The target is a DUF1653 domain-containing protein, and the sequence used here may cover just one domain of it.

Target sequence: MREIKIGGKYKHYKGNLYEVIMVARDSDNPKRELVVYRGLYDSPEFGKNPVWVRSKEDFLAKVTEDGKTFFKFEEVMRKTE

Starting antibody Fv: VH: EVQLVESGGGLIQPGGSLRLSCAASGFTFSDYTMSWVRQAPGKGLEWVSVINSGGSTYYADSVKGRFTISRDNSKNTLYLQMSSLRAEDTAVYYCARILGTGLFYWGQGTMVTVSS VL: DIQMTQSPFTLSASVGDRVTITCRASQSINPFLNWYQQKPGKAPKLLIYAATSLDSGVPSRFSGSESGTDFTLTISSLQPEDFATYYCQQDLDNKPTFGQGTKVEIK

Modelled complex:
Amino acid sequence: MREIKIGGKYKHYKGNLYEVIMVARDSDNPKRELVVYRGLYDSPEFGKNPVWVRSKEDFLAKVTEDGKTFFKFEEVMRKTE
Amino acid sequence: EVQLVESGGGLIQPGGSLRLSCAASGFTFSDYTMSWVRQAPGKGLEWVSVINSGGSTYYADSVKGRFTISRDNSKNTLYLQMSSLRAEDTAVYYCARILGTGLFYWGQGTMVTVSS
Amino acid sequence: DIQMTQSPFTLSASVGDRVTITCRASQSINPFLNWYQQKPGKAPKLLIYAATSLDSGVPSRFSGSESGTDFTLTISSLQPEDFATYYCQQDLDNKPTFGQGTKVEIK
């Protein structure tokens, strides 16, 4: 299973960019981890850099669209240079 | 089935203005990042602009300040407002939907000719 | 900006030849690389996405590979319908760039 990088930048398969803020635990079910992340965009509906949450499992999941499979969120790494 | 149909191309004089449209269907338009890409006759592909679902815009240096990308999600339509047109803007302009690793779903293109 | 250096610019080949086209990215972009085929007067057609994944309906003679910042499109046995121009394209973070293209011609 992929590691989530705190402060890491991720690209959603529909094109939006996100930054992971933290990973939290569900206080009612502490084995369940939740990824807190923000959009690197402004939303007419939700304001500037909206903050979202979803389960770690769902954040790391794959999706299939038009016969093509992607990670729902793919890490954007800038390591060369 | 994803369909993208560009329109609004034509012949224009240098310094003129033109607005391209791209009608989208077969997907939830408001969810996706969209792009314009151009190809001058006999030349390679050149990215022009991107607009994400949140409305953030990005431009190639060659068009920055002259071109404006926009979208109307209620009409499933992408726009490119071009102004201060130059001969080097002559190209086929493609509309594209971006998916996953940045792959482009292409329209058929509309030709813009800027005659000096 | 991320530069894509594509080579060769022109390639002459015969039907049945193994063809290799290379793109080098100016920084790490894996897996945000795609390959397209374009014939005259047509929009580009997707061949390979995510560096190595073959799009459905694309013949198995096409394959993509990657090593660091180098990406390769291979046609194992060239067919008459494969004479076209090929482009690599990256889109790491909504600022896509294309290689200059490789025209594959009949020899």
């Amino acid at each position: 299973m992929r590691e989530i990088k705190i402060g890491g930048k991720y690209k959603h398969y529909k094109g939006n960019l996100y930054e992971v803020i933290m990973v939290a635990r569900d206080s009612d079910n502490p084995k369940r981890e939740l990824v807190v992340y923000r959009g690197l965009y402004d939303s007419p509906e939700f304001g500037k850099n909206p903050v979202w949450v979803r389960s770690k499992e769902d954040f790391l999941a794959k999706v299939t669209e038009d016969g093509k499979t992607f990670f729902k969120f793919e890490e954007v790494m800038r390591k060369t240079e | 089935e994803v369909q993208l149909v560009e329109s609004g191309g034509g012949l224009i004089q240098p310094g003129g203005s033109l607005r391209l449209s791209c009608a989208a269907s077969g997907f939830t338009f408001s969810d996706y990042t969209m792009s314009w890409v151009r190809q001058a006759p006999g030349k390679g592909l050149e990215w022009v602009s991107v607009i994400n679902s949140g409305g953030s815009t990005y431009y190639a240096d060659s068009v920055k300040g002259r071109f404006t990308i926009s979208r109307d999600n209620s009409k499933n339509t992408l726009y490119l407002q071009m102004s201060s047109l130059r001969a080097e803007d002559t190209a086929v302009y493609y509309c594209a939907r971006i998916l996953g690793t940045g792959l482009f779903y292409w329209g058929q293109g509309t030709m813009v000719t800027v005659s000096s | 900006d991320i530069q894509m250096t594509q080579s060769p610019f022109t390639l002459s080949a015969s039907v049945g030849d193994r063809v290799t086209i290379t793109c080098r990215a100016s920084q790490s972009i894996n897996p945000f690389l795609n390959w397209y085929q374009q014939k005259p007067g047509k929009a580009p057609k997707l061949l390979i996405y995510a560096a190595t994944s073959l799009d459905s309906g694309v013949p198995s003679r096409f394959s993509g590979s990657e090593s660091g910042t180098d990406f390769t499109l291979t046609i194992s046995s060239l067919q008459p319908e494969d004479f076209a121009t090929y482009y690599c394209q990256q889109d790491l973070d909504n600022k896509p760039t294309f290689g200059q293209g490789t025209k594959v011609e009949i020899k």

The site spans strands and loops, taking in the stretch from K11 to N16, the loop around Y41, and a run from E65 to K79 that includes K68, F70 and E74. Binder residues are marked VH or VL, and unmarked residues belong to the target. Numbering is sequential along each chain and follows no antibody scheme.

All structures and binding outcomes here are computational predictions, and none comes from an assay. Each variant is built on the incumbent, the best design so far, and compared with it.

The first variant combines T to S at VH position 101, in CDR-H3, with K to P at VL position 95, in CDR-L3. The threonine only grazes F70, and the lysine has no consistent target contact. Predicted affinity falls sharply, and the starting design stays. No reliable pose emerges, so contacts cannot explain the loss. Proline may distort CDR-L3, but neither substitution is tested alone.

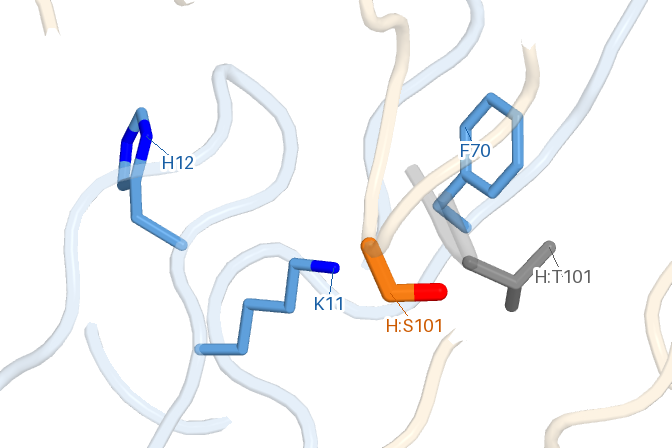
T to S at VH position 101, overlaid on the earlier design's pose near K11, H12 and F70, with the old side chain gray, the new one orange and target residues blue. Each close-up shows one of several predicted models, with close polar atoms joined by dashes; the discussion ignores those that don't recur across predictions.

Two VL substitutions come together: S to N at position 28 in CDR-L1 and N to I at position 94 in CDR-L3. The serine rests against K79, and the asparagine hydrogen-bonds to the G15 backbone. The modelled interaction gets much weaker, and both are dropped. VL N28 bonds to the M77 backbone and touches R78, but VL I94 finds no lasting partner. VH D31, Y32 and T33 also lose contacts with K14, suggesting that the pair disturbs the hold on that loop.

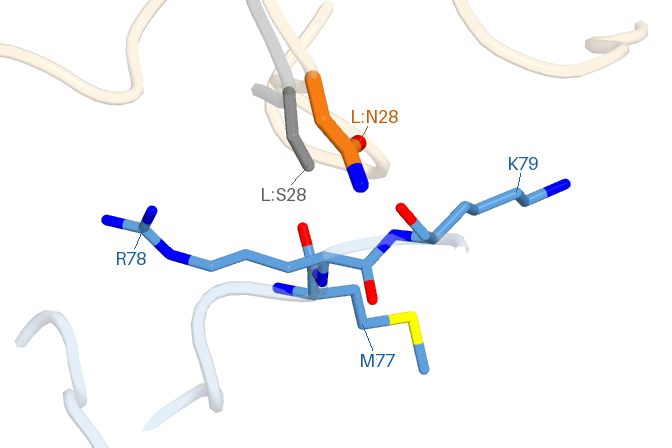
S to N at VL position 28, with the old binder overlaid on the new pose beside M77, R78 and K79.

In CDR-H1, Y to W at VH position 32 replaces a ring that lies against K14 and E65 and hydrogen-bonds to E65. Predicted affinity rises, making this variant the incumbent. Tryptophan gives up the hydrogen bond but keeps both neighbours and adds Y13. Its broader ring probably covers this patch better, though contacts also shift elsewhere, with VH F104 meeting K68 as VH L103 leaves it.

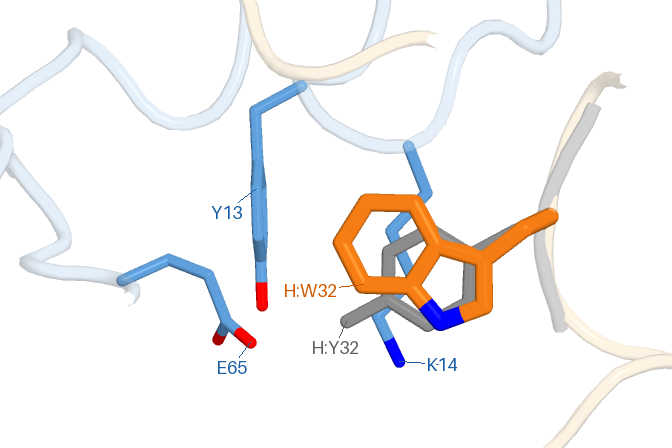
Y to W at VH position 32, with Y13, K14 and E65.

F to R at VL position 32 changes a CDR-L1 residue that sits against K11, E74 and V76. The modelled interaction becomes far weaker, so phenylalanine stays. Arginine still touches E74, but loses V76 and brings a positive charge close to K11. Repulsion and lost nonpolar contact are the likely costs.

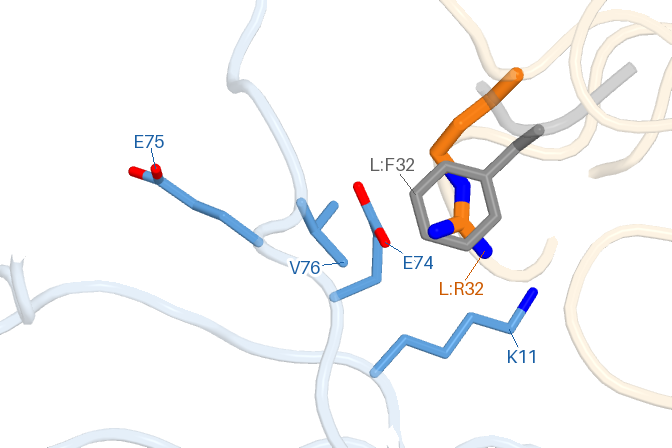
F to R at VL position 32, with K11, E74, E75 and V76.

At VH position 104 in CDR-H3, F to H swaps the ring resting on K68. Predicted affinity is essentially unchanged, and the incumbent stands. Histidine hydrogen-bonds to K68 and touches both it and F70. That gain may be offset by losses elsewhere, including the bonds from VL Y49 and VL N94 to the target backbone.

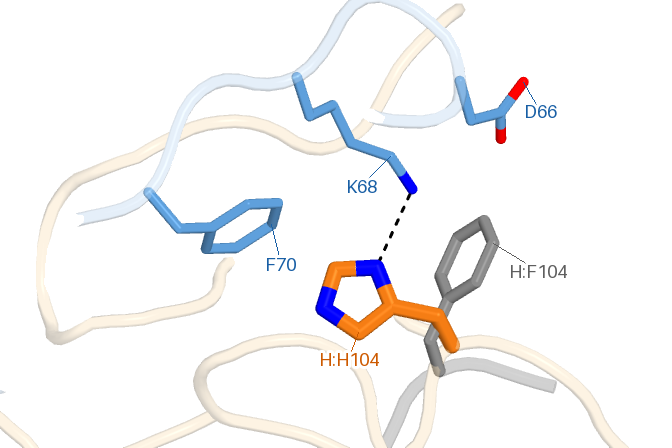
F to H at VH position 104, with D66, K68 and F70.

G to D at VH position 100 adds a side chain where CDR-H3 makes a backbone-to-backbone hydrogen bond with Y13. Predicted affinity falls steeply, and glycine is retained. The backbone bond survives, but aspartate lies against F70 with its charge near that of E74. The spot may be too confined for a side chain, with repulsion possibly adding to the cost.

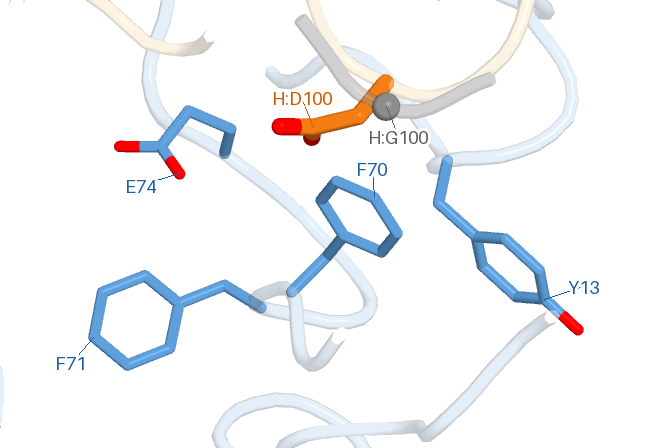
G to D at VH position 100, with Y13, F70, F71 and E74.

In CDR-H2, N to D at VH position 52 alters a residue in only light contact with N16 and Y41. The modelled interaction holds about level, and the substitution is not adopted. Aspartate settles against N16, while VH T33 gains a bond to the G15 backbone and VL N94 one to K11. The near-identical shape of the two side chains probably explains the tolerance.

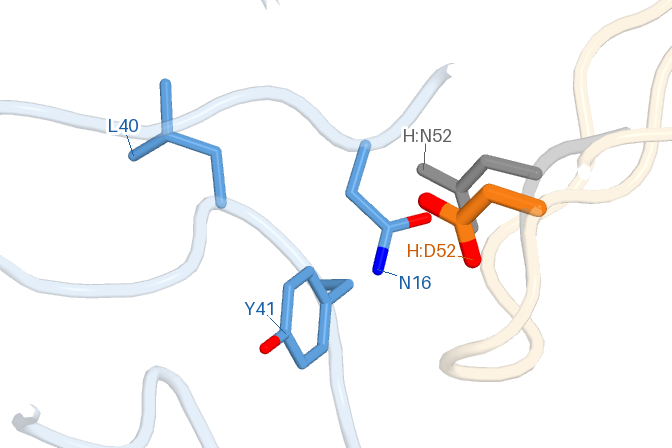
N to D at VH position 52, with N16, L40 and Y41.

Another variant pairs G to E at VH position 54 with I to L at VH position 98. The CDR-H2 glycine skims N16, Y41 and D42, and the CDR-H3 isoleucine contacts G15. The modelled interaction gets stronger, and both substitutions enter the incumbent. Glutamate lies against Y41 and S43 and hydrogen-bonds to S43, while leucine only brushes K11 and Y13 through G15. Extra reach into the Y41 loop is a plausible reason, but the credit cannot be divided.

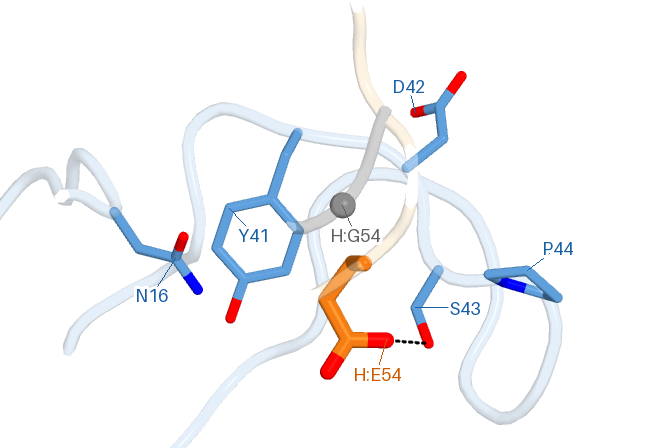
G to E at VH position 54, with N16, Y41, D42, S43 and P44.

S to K at VH position 56, also in CDR-H2, replaces a hydroxyl bonded to the D42 backbone. Predicted affinity rises, and lysine is carried forward. It trades that bond for contact with Y41, and VH N52 and VH S53 each gain a hydrogen bond to N16. The long side chain may seat the whole loop more favorably.

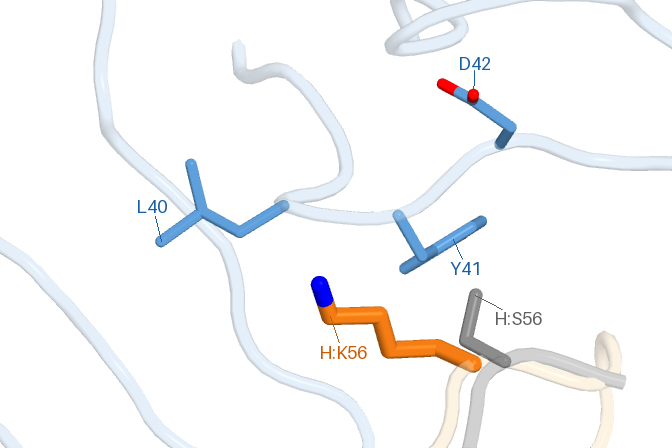
S to K at VH position 56, with L40, Y41 and D42.

N to Y at VH position 52 changes an asparagine that now both touches N16 and hydrogen-bonds to it. A large fall in predicted affinity follows, leaving the incumbent in place. Tyrosine contacts G15 and N16 without that bond. VH T33 loses its backbone pairing with K14 and VH S53 its backbone bond to N16, so the bulky ring probably pushes these neighbours away.

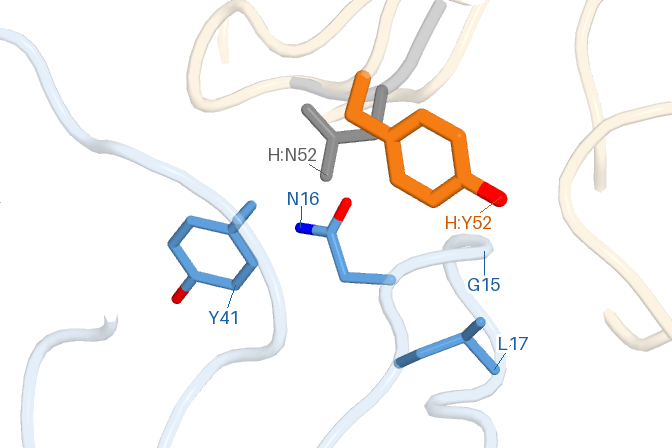
N to Y at VH position 52, with G15, N16, L17 and Y41.

In CDR-L2, D to Q at VL position 55 removes the charge from a salt bridge with K68. The modelled interaction hardly changes, and aspartate stays. Glutamine hydrogen-bonds to the same lysine, which suggests that a neutral polar partner serves about as well.

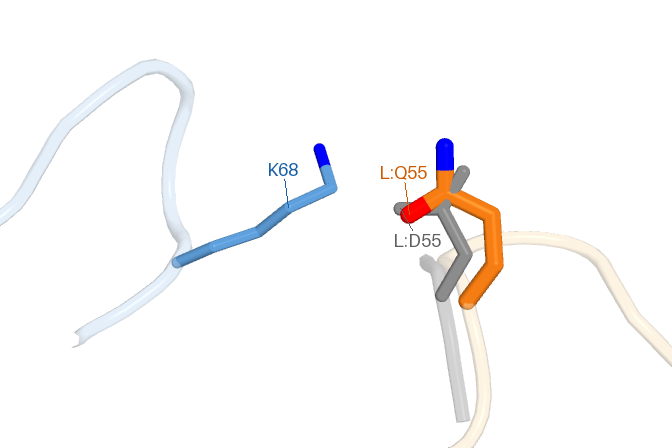
D to Q at VL position 55, with K68.

E to G at VH position 54 is combined with F to E at VH position 104. The glutamate being replaced engages Y41 and S43, and the phenylalanine now covers K68 and F70. Predicted affinity falls heavily, and neither is kept. The variant yields no dependable pose, so its contacts are unknown. Stripping contacts from two separate patches may be responsible.

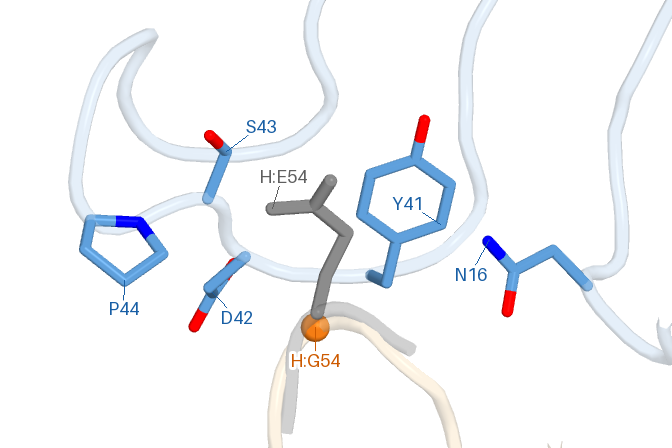
E to G at VH position 54, with N16, Y41, D42, S43 and P44.

E to T at VH position 54 comes with S to D at VL position 56 in CDR-L2. The glutamate touches Y41 and bonds to S43, whereas the serine scarcely reaches K68. The modelled interaction gets weaker, so the incumbent remains. Threonine keeps Y41 and bonds to the D42 backbone but loses S43, and the aspartate merely grazes G67. VH S53 also loses its backbone bond to N16. Shorter reach in CDR-H2 could be the cause, although the VL change may contribute.

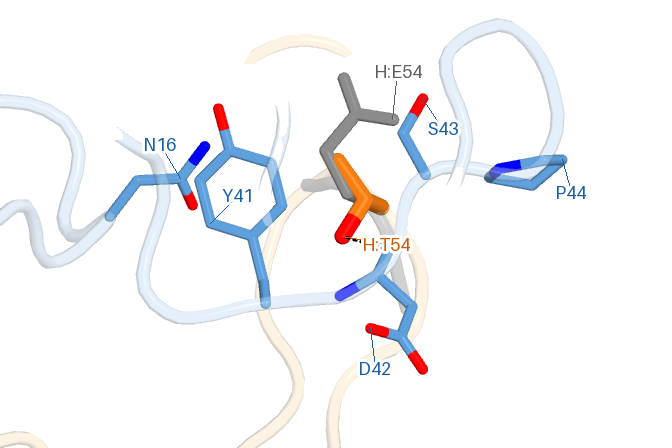
E to T at VH position 54, with N16, Y41, D42, S43 and P44.

G to R at VH position 100 revisits the glycine paired with the Y13 backbone. Predicted affinity falls a long way, and glycine again stays. Arginine keeps the backbone bond, touches Y13 and F70, and forms a salt bridge with E74. However, VH F104 and VL Y49 lose F70, and VL F32 loses K11. Since both charges fare badly here, crowding or a need for glycine's flexibility is the likelier explanation.

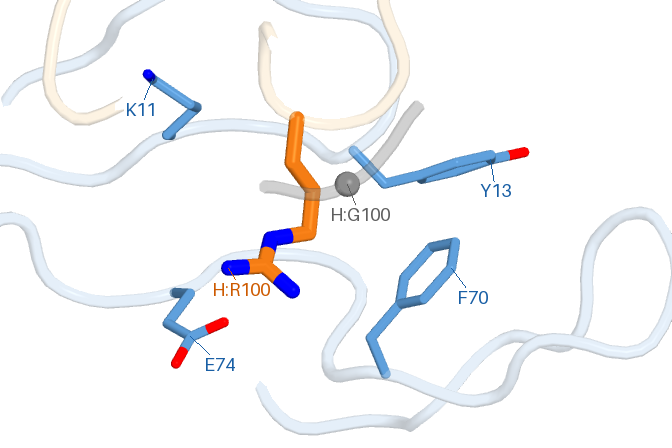
G to R at VH position 100, with K11, Y13, F70 and E74.

N to S at VH position 52 is paired with L to I at VH position 98. The asparagine bonds to N16, and the leucine lightly touches K11, K14 and G15. The modelled interaction gets much weaker, and the pair is discarded. Serine only skims N16, and isoleucine remains a marginal contact. VH S53 loses its backbone bond to N16, and VH F104 leaves K68 and F70. Serine may be too short to hold N16, but its effect is not isolated.

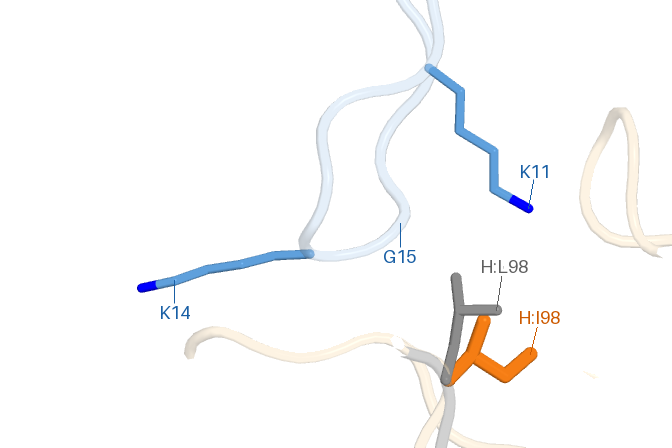
L to I at VH position 98, with K11, K14 and G15.

The best design overall carries four VH substitutions: Y to W at position 32, G to E at position 54, S to K at position 56 and I to L at position 98. Its predicted affinity is far above that of the start, and its interface is modelled with confidence.

Final design: VH: EVQLVESGGGLIQPGGSLRLSCAASGFTFSDWTMSWVRQAPGKGLEWVSVINSEGKTYYADSVKGRFTISRDNSKNTLYLQMSSLRAEDTAVYYCARLLGTGLFYWGQGTMVTVSS VL: DIQMTQSPFTLSASVGDRVTITCRASQSINPFLNWYQQKPGKAPKLLIYAATSLDSGVPSRFSGSESGTDFTLTISSLQPEDFATYYCQQDLDNKPTFGQGTKVEIK

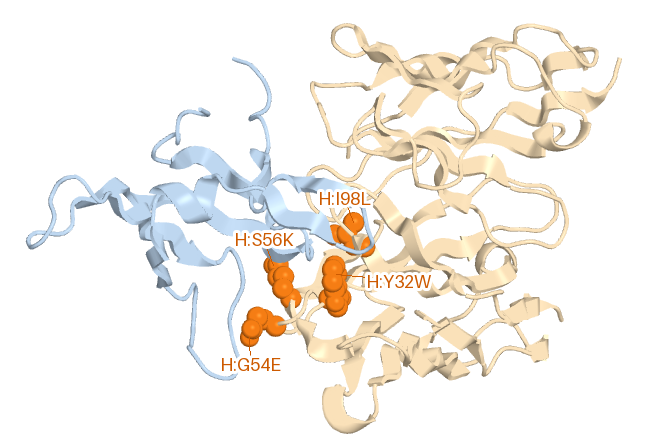
The whole final complex, with the target pale blue, the binder pale orange and side chains that differ from the start as orange spheres.

Against this target, the predictions favor a close fit along Y13 to N16. That means a large aromatic at VH position 32, backbone pairing through VH T33 and VH G100, and an asparagine-sized polar residue at VH position 52. In the best model, VH D31 and VL D91 form salt bridges with K14 and K11, and VL N94 bonds to K11 and G15. Long side chains are favored toward Y41: lysine at VH position 56 and glutamate at VH position 54, the latter gained only alongside VH L98.

They also favor keeping phenylalanine at VL position 32, over K11, E74 and V76. Near K68 there is more latitude, with phenylalanine or histidine at VH position 104 and aspartate or glutamine at VL position 55. The changes to avoid are a charged side chain at VH position 100, a bulky ring at VH position 52, positive charge at VL position 32, and combinations that loosen the bonds to K14 and N16.